# Substitutions in a nanobody against a BFD-like [2Fe-2S] binding domain-containing protein

The target is a BFD-like [2Fe-2S] binding domain-containing protein from Gammaproteobacteria.

Target sequence: MKPDCHTAMIQLIQQARDAFPFGVPEAELCGGKCIGCPKKLLELVDTELCDWETRLEHGEVPKLGDISRLGKLCRNVHRGLKRNGVV

Starting nanobody, numbered sequentially along the chain: QVQLVESGGGVVQPGRSLRLSCAASGFVDLISSMGWYRQAPGKQRELVARIFVIFGGTNYADSVKGRFTISRDNSKNTMYLQMNSLKPEDTAVYYCAATLYSDEDGEPSHWGQGTQVTVSS

Predicted structure:
């Protein structure tokens, strides 16, 4: 069996871009009272998404472990944003 | 190489509840969404409910909205369907299904063997 990790990474990135509010201004995300600042969580995941987008553009083929790690990051960040009412 | 095993089916009276479970194993990190489908005798298989693994979004068939609830325990790679206020029309074989990220049209590529749910007086 040969899992298609290239397609999987592309689709995982697309789902993350659709789910996270990267376009929302900082003031709307955190009114100065948030715990675990949603901006920092969004920056963490955005950095990883951009990194993978660049690596894919240059022909790198992800491994199953890469899918697992990005998925775990996305899940953890999403949980953090949900606790702050952002998502 | 994803395996799905359903459980929890049975025979119940109208108005009662059942809870179905679906355990996933294998390359589970490739799963984008999981769903429950059902097929009644003489009818085509239909989507009942779907849940997206990472972000938790759900979809329900109109006929079950407000009565059925799909959920997932991420740590156990197990999906559940809580079926309340069951009607004779819910009688069917219920199939667990998984859609992988690589499934381009969003259609499930992996299926369980099915579990029978019968609602009768």
């Amino acid at each position: 069996m040969k899992p298609d990790c290239h397609t999987a990474m592309i689709q995982l990135i697309q789902q993350a871009r659709d789910a996270f509010p990267f376009g929302v201004p900082e003031a709307e995300l955190c009114g100065g009272k948030c715990i675990g600042c949603p901006k920092k969580l969004l920056e963490l995941v955005d950095t990883e998404l951009c990194d993978w987008e660049t690596r894919l553009e240059h022909g790198e083929v992800p491994k199953l472990g890469d899918i697992s790690r990005l998925g775990k990051l996305c899940r953890n960040v999403h949980r953090g944003l949900k606790r702050n009412g952002v998502v | 190489q994803v395996q799905l095993v359903e459980s929890g089916g049975g025979v119940v009276q109208p108005g009662r509840s059942l809870r179905l479970s679906c355990a996933a194993s294998g390359f589970v990190d490739l799963i984008s969404s999981m769903g429950w489908y059902r097929q009644a005798p003489g009818k085509q298989r239909e989507l009942v409910a779907r849940i997206f693994v990472i972000f938790g979004g759900t979809n329900y068939a109109d006929s079950v909205k407000g009565r059925f609830t799909i959920s997932r325990d991420n740590s156990k790679n197990t999906m559940y369907l809580q079926m309340n206020s069951l009607k004779p029309e819910d009688t069917a074989v219920y199939y667990c299904a998984a859609t992988l990220y690589s499934d381009e049209d969003g259609e499930p590529s992996h299926w369980g063997q099915g579990t029978q749910v019968t609602v009768s007086s």

All structures and binding effects described here are computed, not measured.

## Serine in place of Phe55

Serine in place of Phe55, in the binder's CDR2, is predicted to be beneficial. The phenyl ring lies against target residues Gln15, Ala16, Ala19, Phe20, Cys74 and His78, whereas serine only grazes Ala19, His78 and Lys82.

Elsewhere, binder Asp29 gains a salt bridge to target Arg75, binder Ile54 trades target Gly71 and Arg75 for His78, and the side chain of binder Ser32 loses its hydrogen bond to target Gln15. The benefit may come from this rearrangement more than from serine itself. The mutant becomes the parent sequence, on which further substitutions are made.

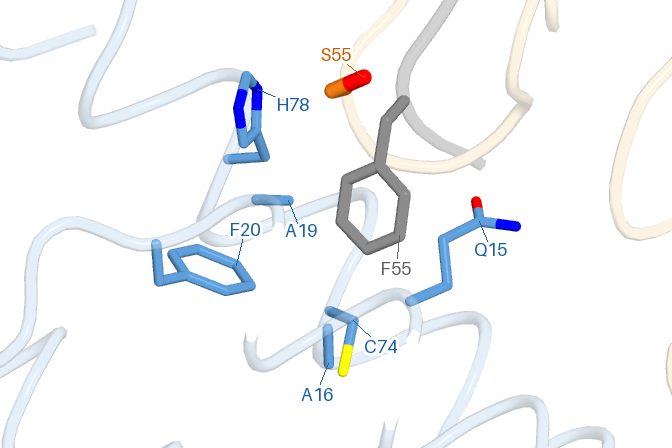
Serine (orange) in place of binder Phe55 (gray), with target Gln15, Ala16, Ala19, Phe20, Cys74 and His78 in blue. Throughout, dashed lines are the polar contacts of just the one model drawn; only those that persist from model to model count as bonds in the text.

## Leucine in place of Ser32

With leucine in place of Ser32 in CDR1, the nanobody is predicted to bind far worse. Ser32 hydrogen-bonds to target Gln15 through its backbone, which leucine could also do in principle. The mutant cannot be placed reliably on the target, so the contacts leave the loss unexplained. Ser32 stays.

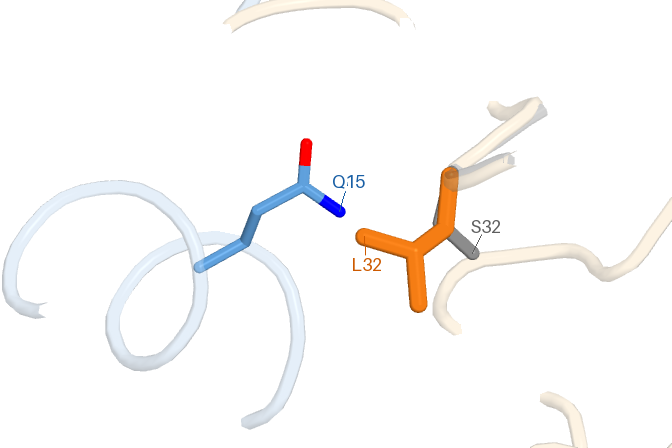
Leucine in place of Ser32, overlaid on the parent's pose beside target Gln15.

## Threonine in place of Val53

Threonine in place of Val53 in CDR2 is strongly disfavored by the calculation. Valine only brushes target Gln15 and Arg75, yet the mutant has no dependable binding geometry. Threonine has nearly the same shape, with a hydroxyl for one methyl, so the loop may need a nonpolar group here to hold its conformation. Valine is kept.

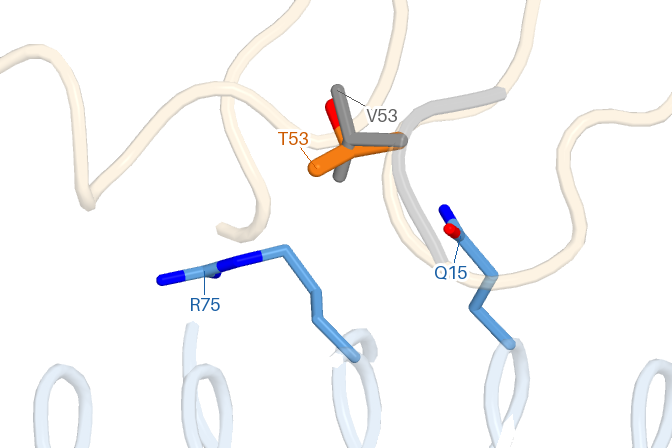
Threonine in place of Val53, laid onto the parent's pose with target Gln15 and Arg75.

## Leucine in place of Ile54

Leucine in place of Ile54 in CDR2 is predicted to be neutral. Both isomers rest against target Gln15, Ala16, Cys74 and His78. Leucine also reaches target Phe20 but lacks the backbone hydrogen bond to Gln15, plausibly an even trade. The parent sequence keeps isoleucine.

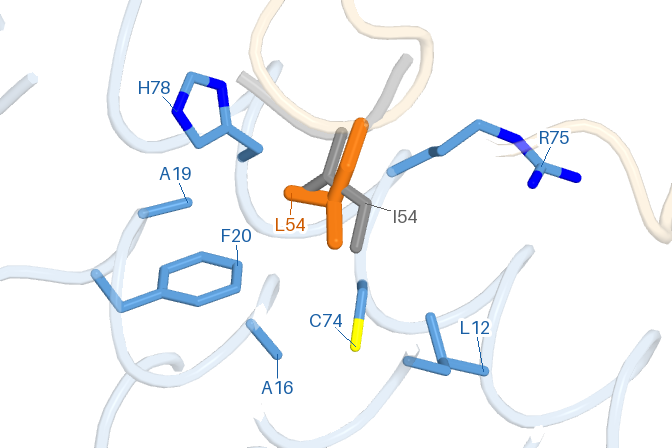
Leucine in place of Ile54, among target residues including Ala16, Phe20, Cys74 and His78.

## Arginine in place of Tyr101

The mutant with arginine in place of Tyr101, in CDR3, is expected to be a much weaker binder. Tyrosine lies along a target helix, touching Ala8, Gln11, Leu12 and Gln15, and with arginine no convincing complex emerges. A flexible, charged chain is probably a poor substitute for a flat ring on this uncharged patch. Tyrosine remains.

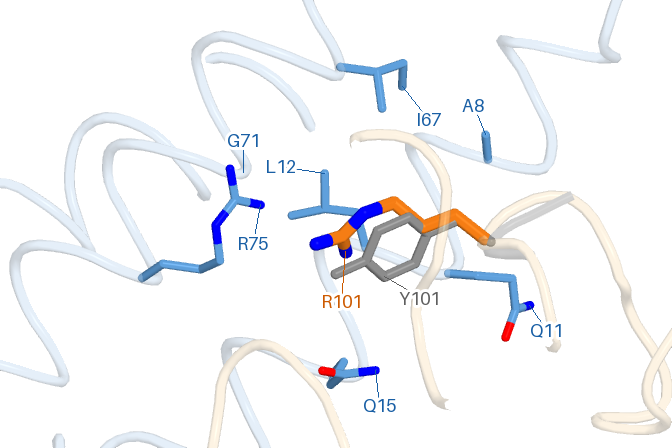
Arginine in place of Tyr101, overlaid on the parent's pose near target Ala8, Gln11, Leu12 and Gln15.

## Tryptophan in place of Tyr101

Tryptophan in place of Tyr101 is predicted to be highly deleterious. The mutant's position on the target is uncertain, so its contacts cannot be compared with those of tyrosine. Aromatic character alone seems insufficient: the larger indole may not fit the surface around target Ala8 and Leu12. The substitution is dropped.

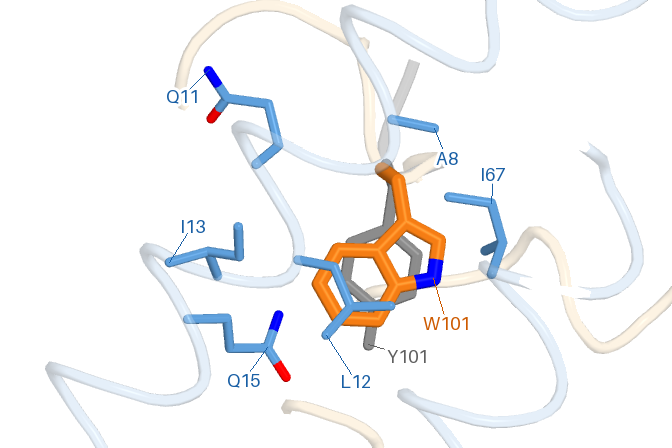
Tryptophan in place of Tyr101, laid onto the parent's pose near target Ala8, Gln11, Leu12 and Gln15.

## Methionine in place of Ile54

Methionine in place of Ile54 is predicted to be very harmful. Isoleucine bridges two target helices, at Gln15 and Ala16 on one and Cys74 and His78 on the other, while methionine yields no trustworthy complex. Since leucine is tolerated, the site may prefer a compact, branched side chain to a long, flexible one. The parent sequence is unchanged.

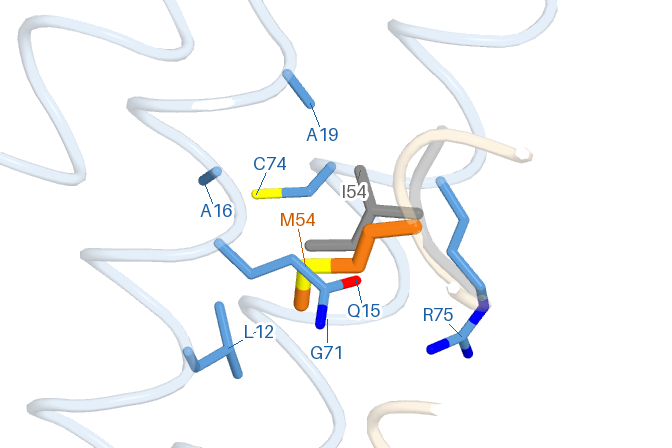
Methionine in place of Ile54, overlaid on the parent's pose near target Gln15, Ala16, Cys74 and Arg75.

## Aspartate in place of Glu104

Aspartate in place of Glu104 in CDR3 is heavily disfavored by the calculation. Glutamate touches and hydrogen-bonds to target Thr7, though it sits near the like charge of target Asp4. A shorter acid might lose the bond and keep the repulsion, but there is no reliable model of the mutant complex to confirm this. Glutamate stays.

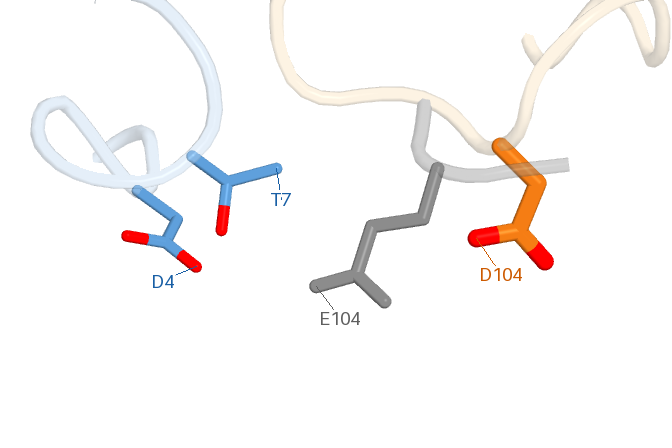
Aspartate in place of Glu104, laid onto the parent's pose with target Asp4 and Thr7.

## Glutamate, leucine, phenylalanine and tyrosine in place of Met34, Ile54, Ser55 and Glu104

This mutant has glutamate in place of Met34 in CDR1, leucine in place of Ile54 and phenylalanine in place of Ser55 in CDR2, and tyrosine in place of Glu104 in CDR3. It is predicted to bind better.

The restored Phe55 covers target Ala16, Ala19, Phe20, Cys74 and His78, while Leu54 leaves isoleucine's site and backbone hydrogen bond for target Leu12 and Gly71. Tyr104 makes no lasting contact, so both the bond to target Thr7 and the repulsion from target Asp4 disappear. Neither residue at binder position 34 steadily touches the target.

Binder Phe27 and Ser102 gain contacts with target Pro3 and Thr7, respectively, and binder Ser32 regains its side-chain bond to target Gln15. Binder Asp29 loses its hydrogen bond to target Ser68 and its salt bridge to Arg75. Fuller hydrophobic coverage and less repulsion may outweigh the losses, but no single substitution can take the credit. All four enter the parent sequence.

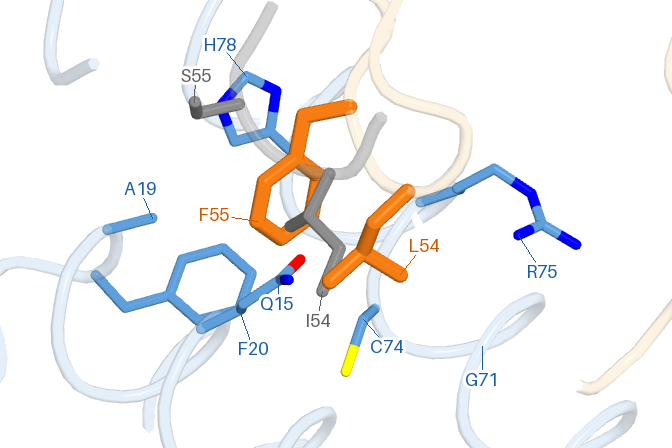
Leucine in place of Ile54 and phenylalanine in place of Ser55, near target Ala19, Phe20, Gly71, Cys74 and His78.

## Arginine in place of Ser32

Arginine in place of Ser32 is predicted to be harmless, though no improvement. Serine's hydrogen bond to target Gln15 gives way to a glancing contact, and binder Phe55 loses target Ala16. In apparent compensation, binder Leu54 now touches Gln15 and binder Tyr101 hydrogen-bonds to it. Bulk alone is thus an unlikely explanation for the leucine result at position 32, although the parent sequence differs. Serine is retained.

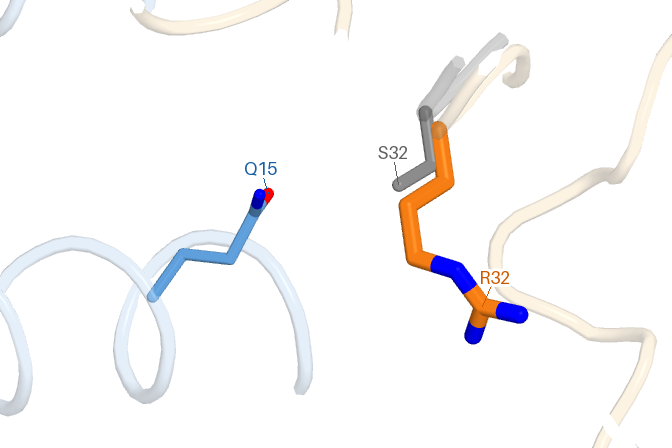
Arginine in place of Ser32, beside target Gln15.

## Alanine in place of Asp29

Alanine in place of Asp29 in CDR1 is predicted to be helpful. The aspartate, by now without its salt bridge, sits against target Ile67 and Ser68, and alanine keeps the Ile67 contact. Stripping water from an unpaired carboxylate is costly, so a methyl group probably suits this nonpolar neighbor better. Ala29 is carried forward.

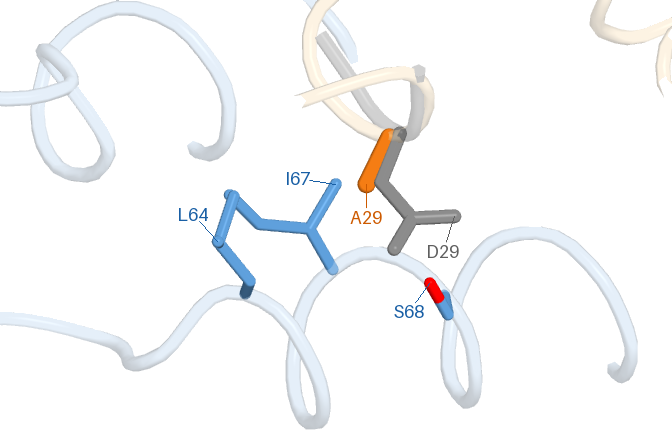
Alanine in place of Asp29, with target Leu64, Ile67 and Ser68.

## Tryptophan in place of Phe27

With tryptophan in place of Phe27 in CDR1, the nanobody is expected to be a stronger binder. Phenylalanine touches target Pro3 and Leu64, and tryptophan keeps both while extending to Met1 and Lys2. The broader ring's coverage of the target's N-terminus appears to outweigh the loss of the hydrogen bond between binder Ser32 and target Gln15. Trp27 joins the parent sequence.

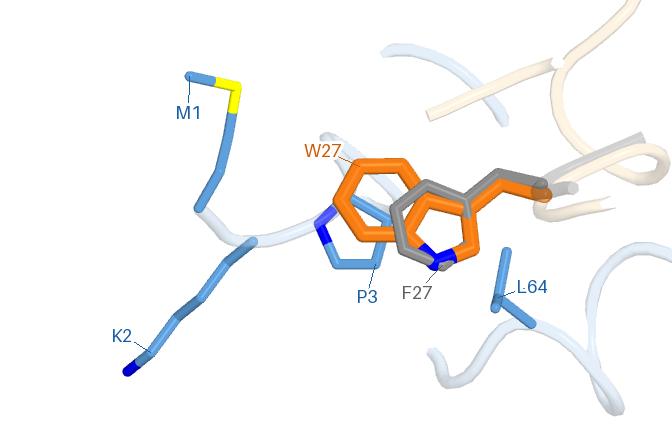
Tryptophan in place of Phe27, with target Met1, Lys2, Pro3 and Leu64.

## Isoleucine in place of Val53

Isoleucine in place of Val53 is predicted to be neutral. Either side chain only skims target Arg75. Together with the threonine mutant, this suggests that nonpolar character matters more here than exact size. Valine stays.

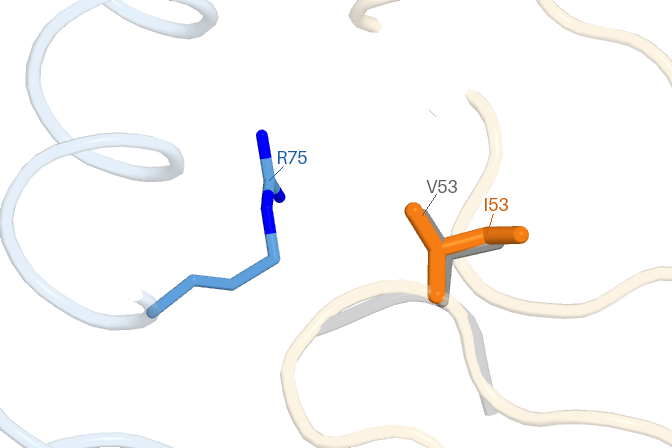
Isoleucine in place of Val53, beside target Arg75.

## Isoleucine, methionine, valine and leucine in place of Trp27, Ala29, Leu30 and Phe55

Isoleucine in place of Trp27, methionine in place of Ala29, valine in place of Leu30 and leucine in place of Phe55 are together predicted to be severely deleterious. In the parent sequence, the three CDR1 residues cover the target's N-terminus, Leu64 and Ile67, while Phe55 occupies the patch around target Phe20.

The mutant finds no well-defined place on the target. All four replacements are hydrophobic, which suggests that shape matters too, but their effects cannot be separated. None is kept.

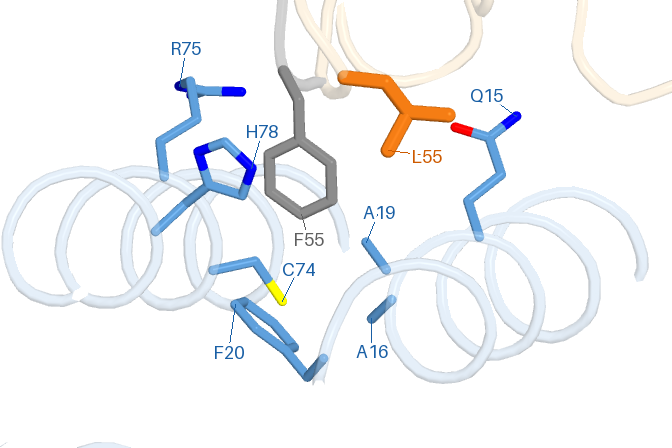
Leucine in place of Phe55, overlaid on the parent's pose near target Ala16, Ala19, Phe20, Cys74 and His78.

## Tyrosine in place of Phe55

Tyrosine in place of Phe55 is disfavored by the calculation. The ring keeps target Ala19 and His78 and gains Gln15, but loses Ala16, Phe20, Cys74 and Arg75. Binder Leu54 shifts from target Leu12 and Gly71 to Ala16, and binder Leu30 from target Cys5 to Ile67. The added hydroxyl may resist burial in the largely nonpolar patch, displacing the ring and its neighbors. Phenylalanine remains.

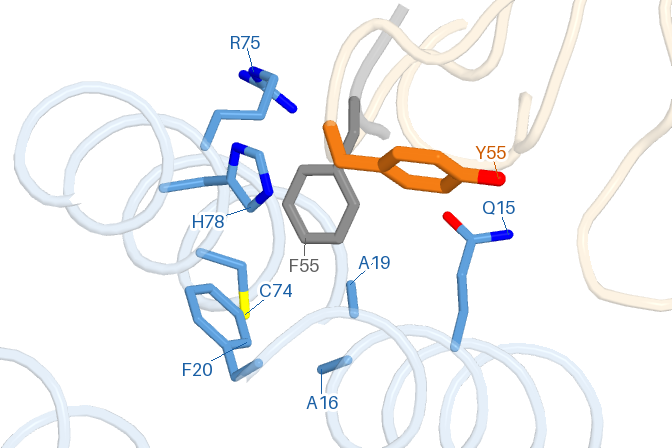
Tyrosine in place of Phe55, near target Gln15, Ala19, Phe20, Cys74 and His78.

## Leucine in place of Ala29

The mutant with leucine in place of Ala29 is predicted to bind much worse. Alanine now touches target Leu64 and Ile67, whereas leucine touches Leu64 and Ser68. Binder Leu30 also loses target Cys5, and binder Leu54 loses target Leu12 and Gln15, as though the larger side chain wedges the surfaces apart. Alanine is kept.

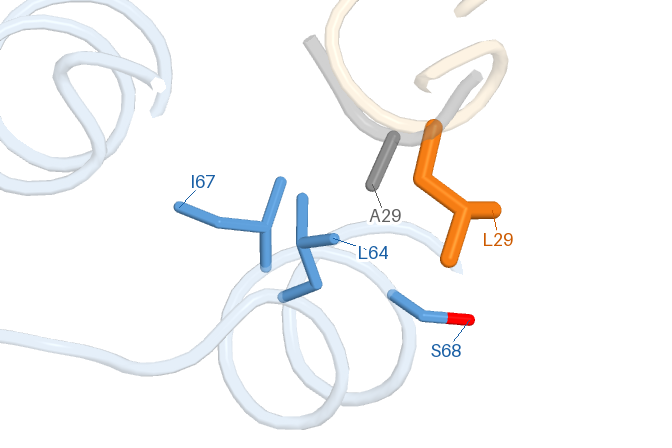
Leucine in place of Ala29, with target Leu64, Ile67 and Ser68.

## Glycine, proline, glycine and histidine in place of Ser32, Leu54, Phe55 and Tyr101

Combining glycine in place of Ser32, proline in place of Leu54, glycine in place of Phe55 and histidine in place of Tyr101 is predicted to be very harmful. Ser32 hardly meets the target, but the other three cover much of its helical face, including Ala8, Leu12, Ala16 and Cys74.

No credible bound arrangement is found for the mutant. Lost nonpolar surface and the backbone effects of glycine and proline could both contribute, and no one substitution can be blamed. The parent sequence stands.

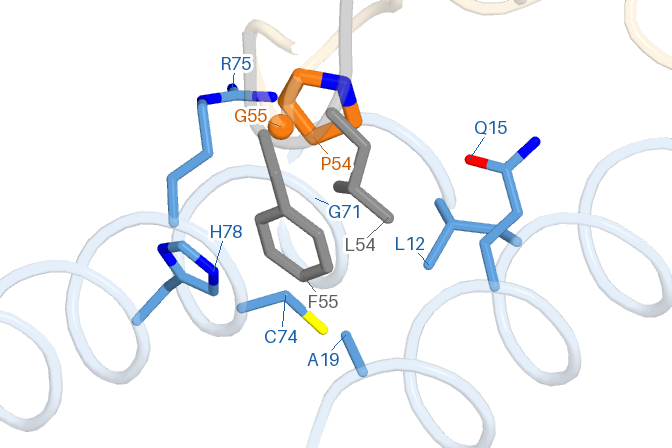
Proline in place of Leu54 and glycine in place of Phe55, laid onto the parent's pose near target Leu12, Gln15, Gly71, Cys74 and His78.

## Serine in place of Ala29

With serine in place of Ala29, the nanobody is predicted to bind about equally well. Serine keeps the contacts with target Leu64 and Ile67 and adds hydrogen bonds to Ser68 and the backbone of Leu64, while binder Leu54 loses target Gln15. The new bonds may simply repay the cost of taking the hydroxyl out of water. Alanine stays.

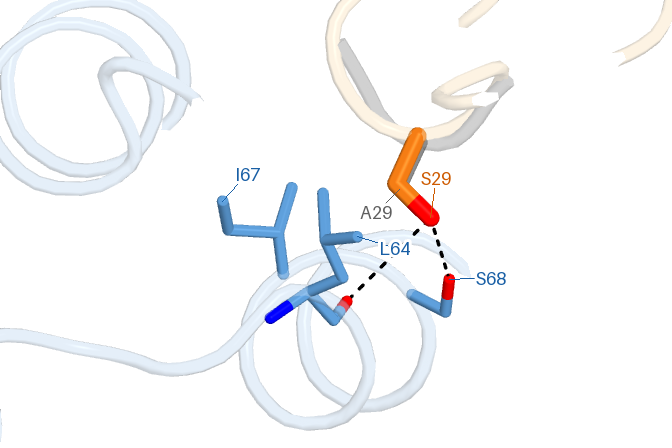
Serine in place of Ala29, with target Leu64, Ile67 and Ser68.

## The resulting design

The best design carries Trp27, Ala29, Glu34, Leu54 and Tyr104, with position 55 back at its original phenylalanine. It is predicted to bind far better than the starting nanobody, and its interface is modelled with confidence.

Final sequence: QVQLVESGGGVVQPGRSLRLSCAASGWVALISSEGWYRQAPGKQRELVARIFVLFGGTNYADSVKGRFTISRDNSKNTMYLQMNSLKPEDTAVYYCAATLYSDYDGEPSHWGQGTQVTVSS

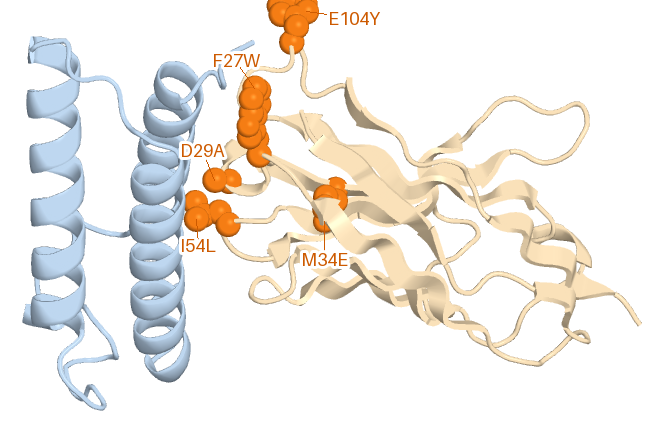
The whole final complex, with the target pale blue, the binder pale orange and the side chains that differ from the start as orange spheres.

## What this target wants from a binder

The predictions favor a closely fitted, mostly nonpolar interface. In CDR1, they favor a broad tryptophan ring at position 27 over the target's N-terminus, and a small, uncharged alanine or serine at 29 against target Leu64 and Ile67. Binder Leu30, never varied alone, covers target Pro3, Cys5 and Leu64.

In CDR2, they favor valine or isoleucine at 53 and leucine or isoleucine at 54. Alongside Leu54, phenylalanine at 55 fills the patch around target Phe20 and Cys74, although serine is preferred in the starting context with Ile54. In CDR3, they favor tyrosine at 101 against target Ala8, Gln11 and Leu12. Binder Ser102 and framework Asn74 add contacts with target Thr7 and Arg75, respectively, while the separate value of binder Glu34 and Tyr104 is unknown.

The predictions argue against bulk or an unpaired acid at binder position 29, leucine at 32, threonine at 53, methionine at 54, tyrosine at 55, arginine or tryptophan at 101, and aspartate at 104. Several of these look conservative, so chemical similarity is a poor guide to what this target is predicted to accept.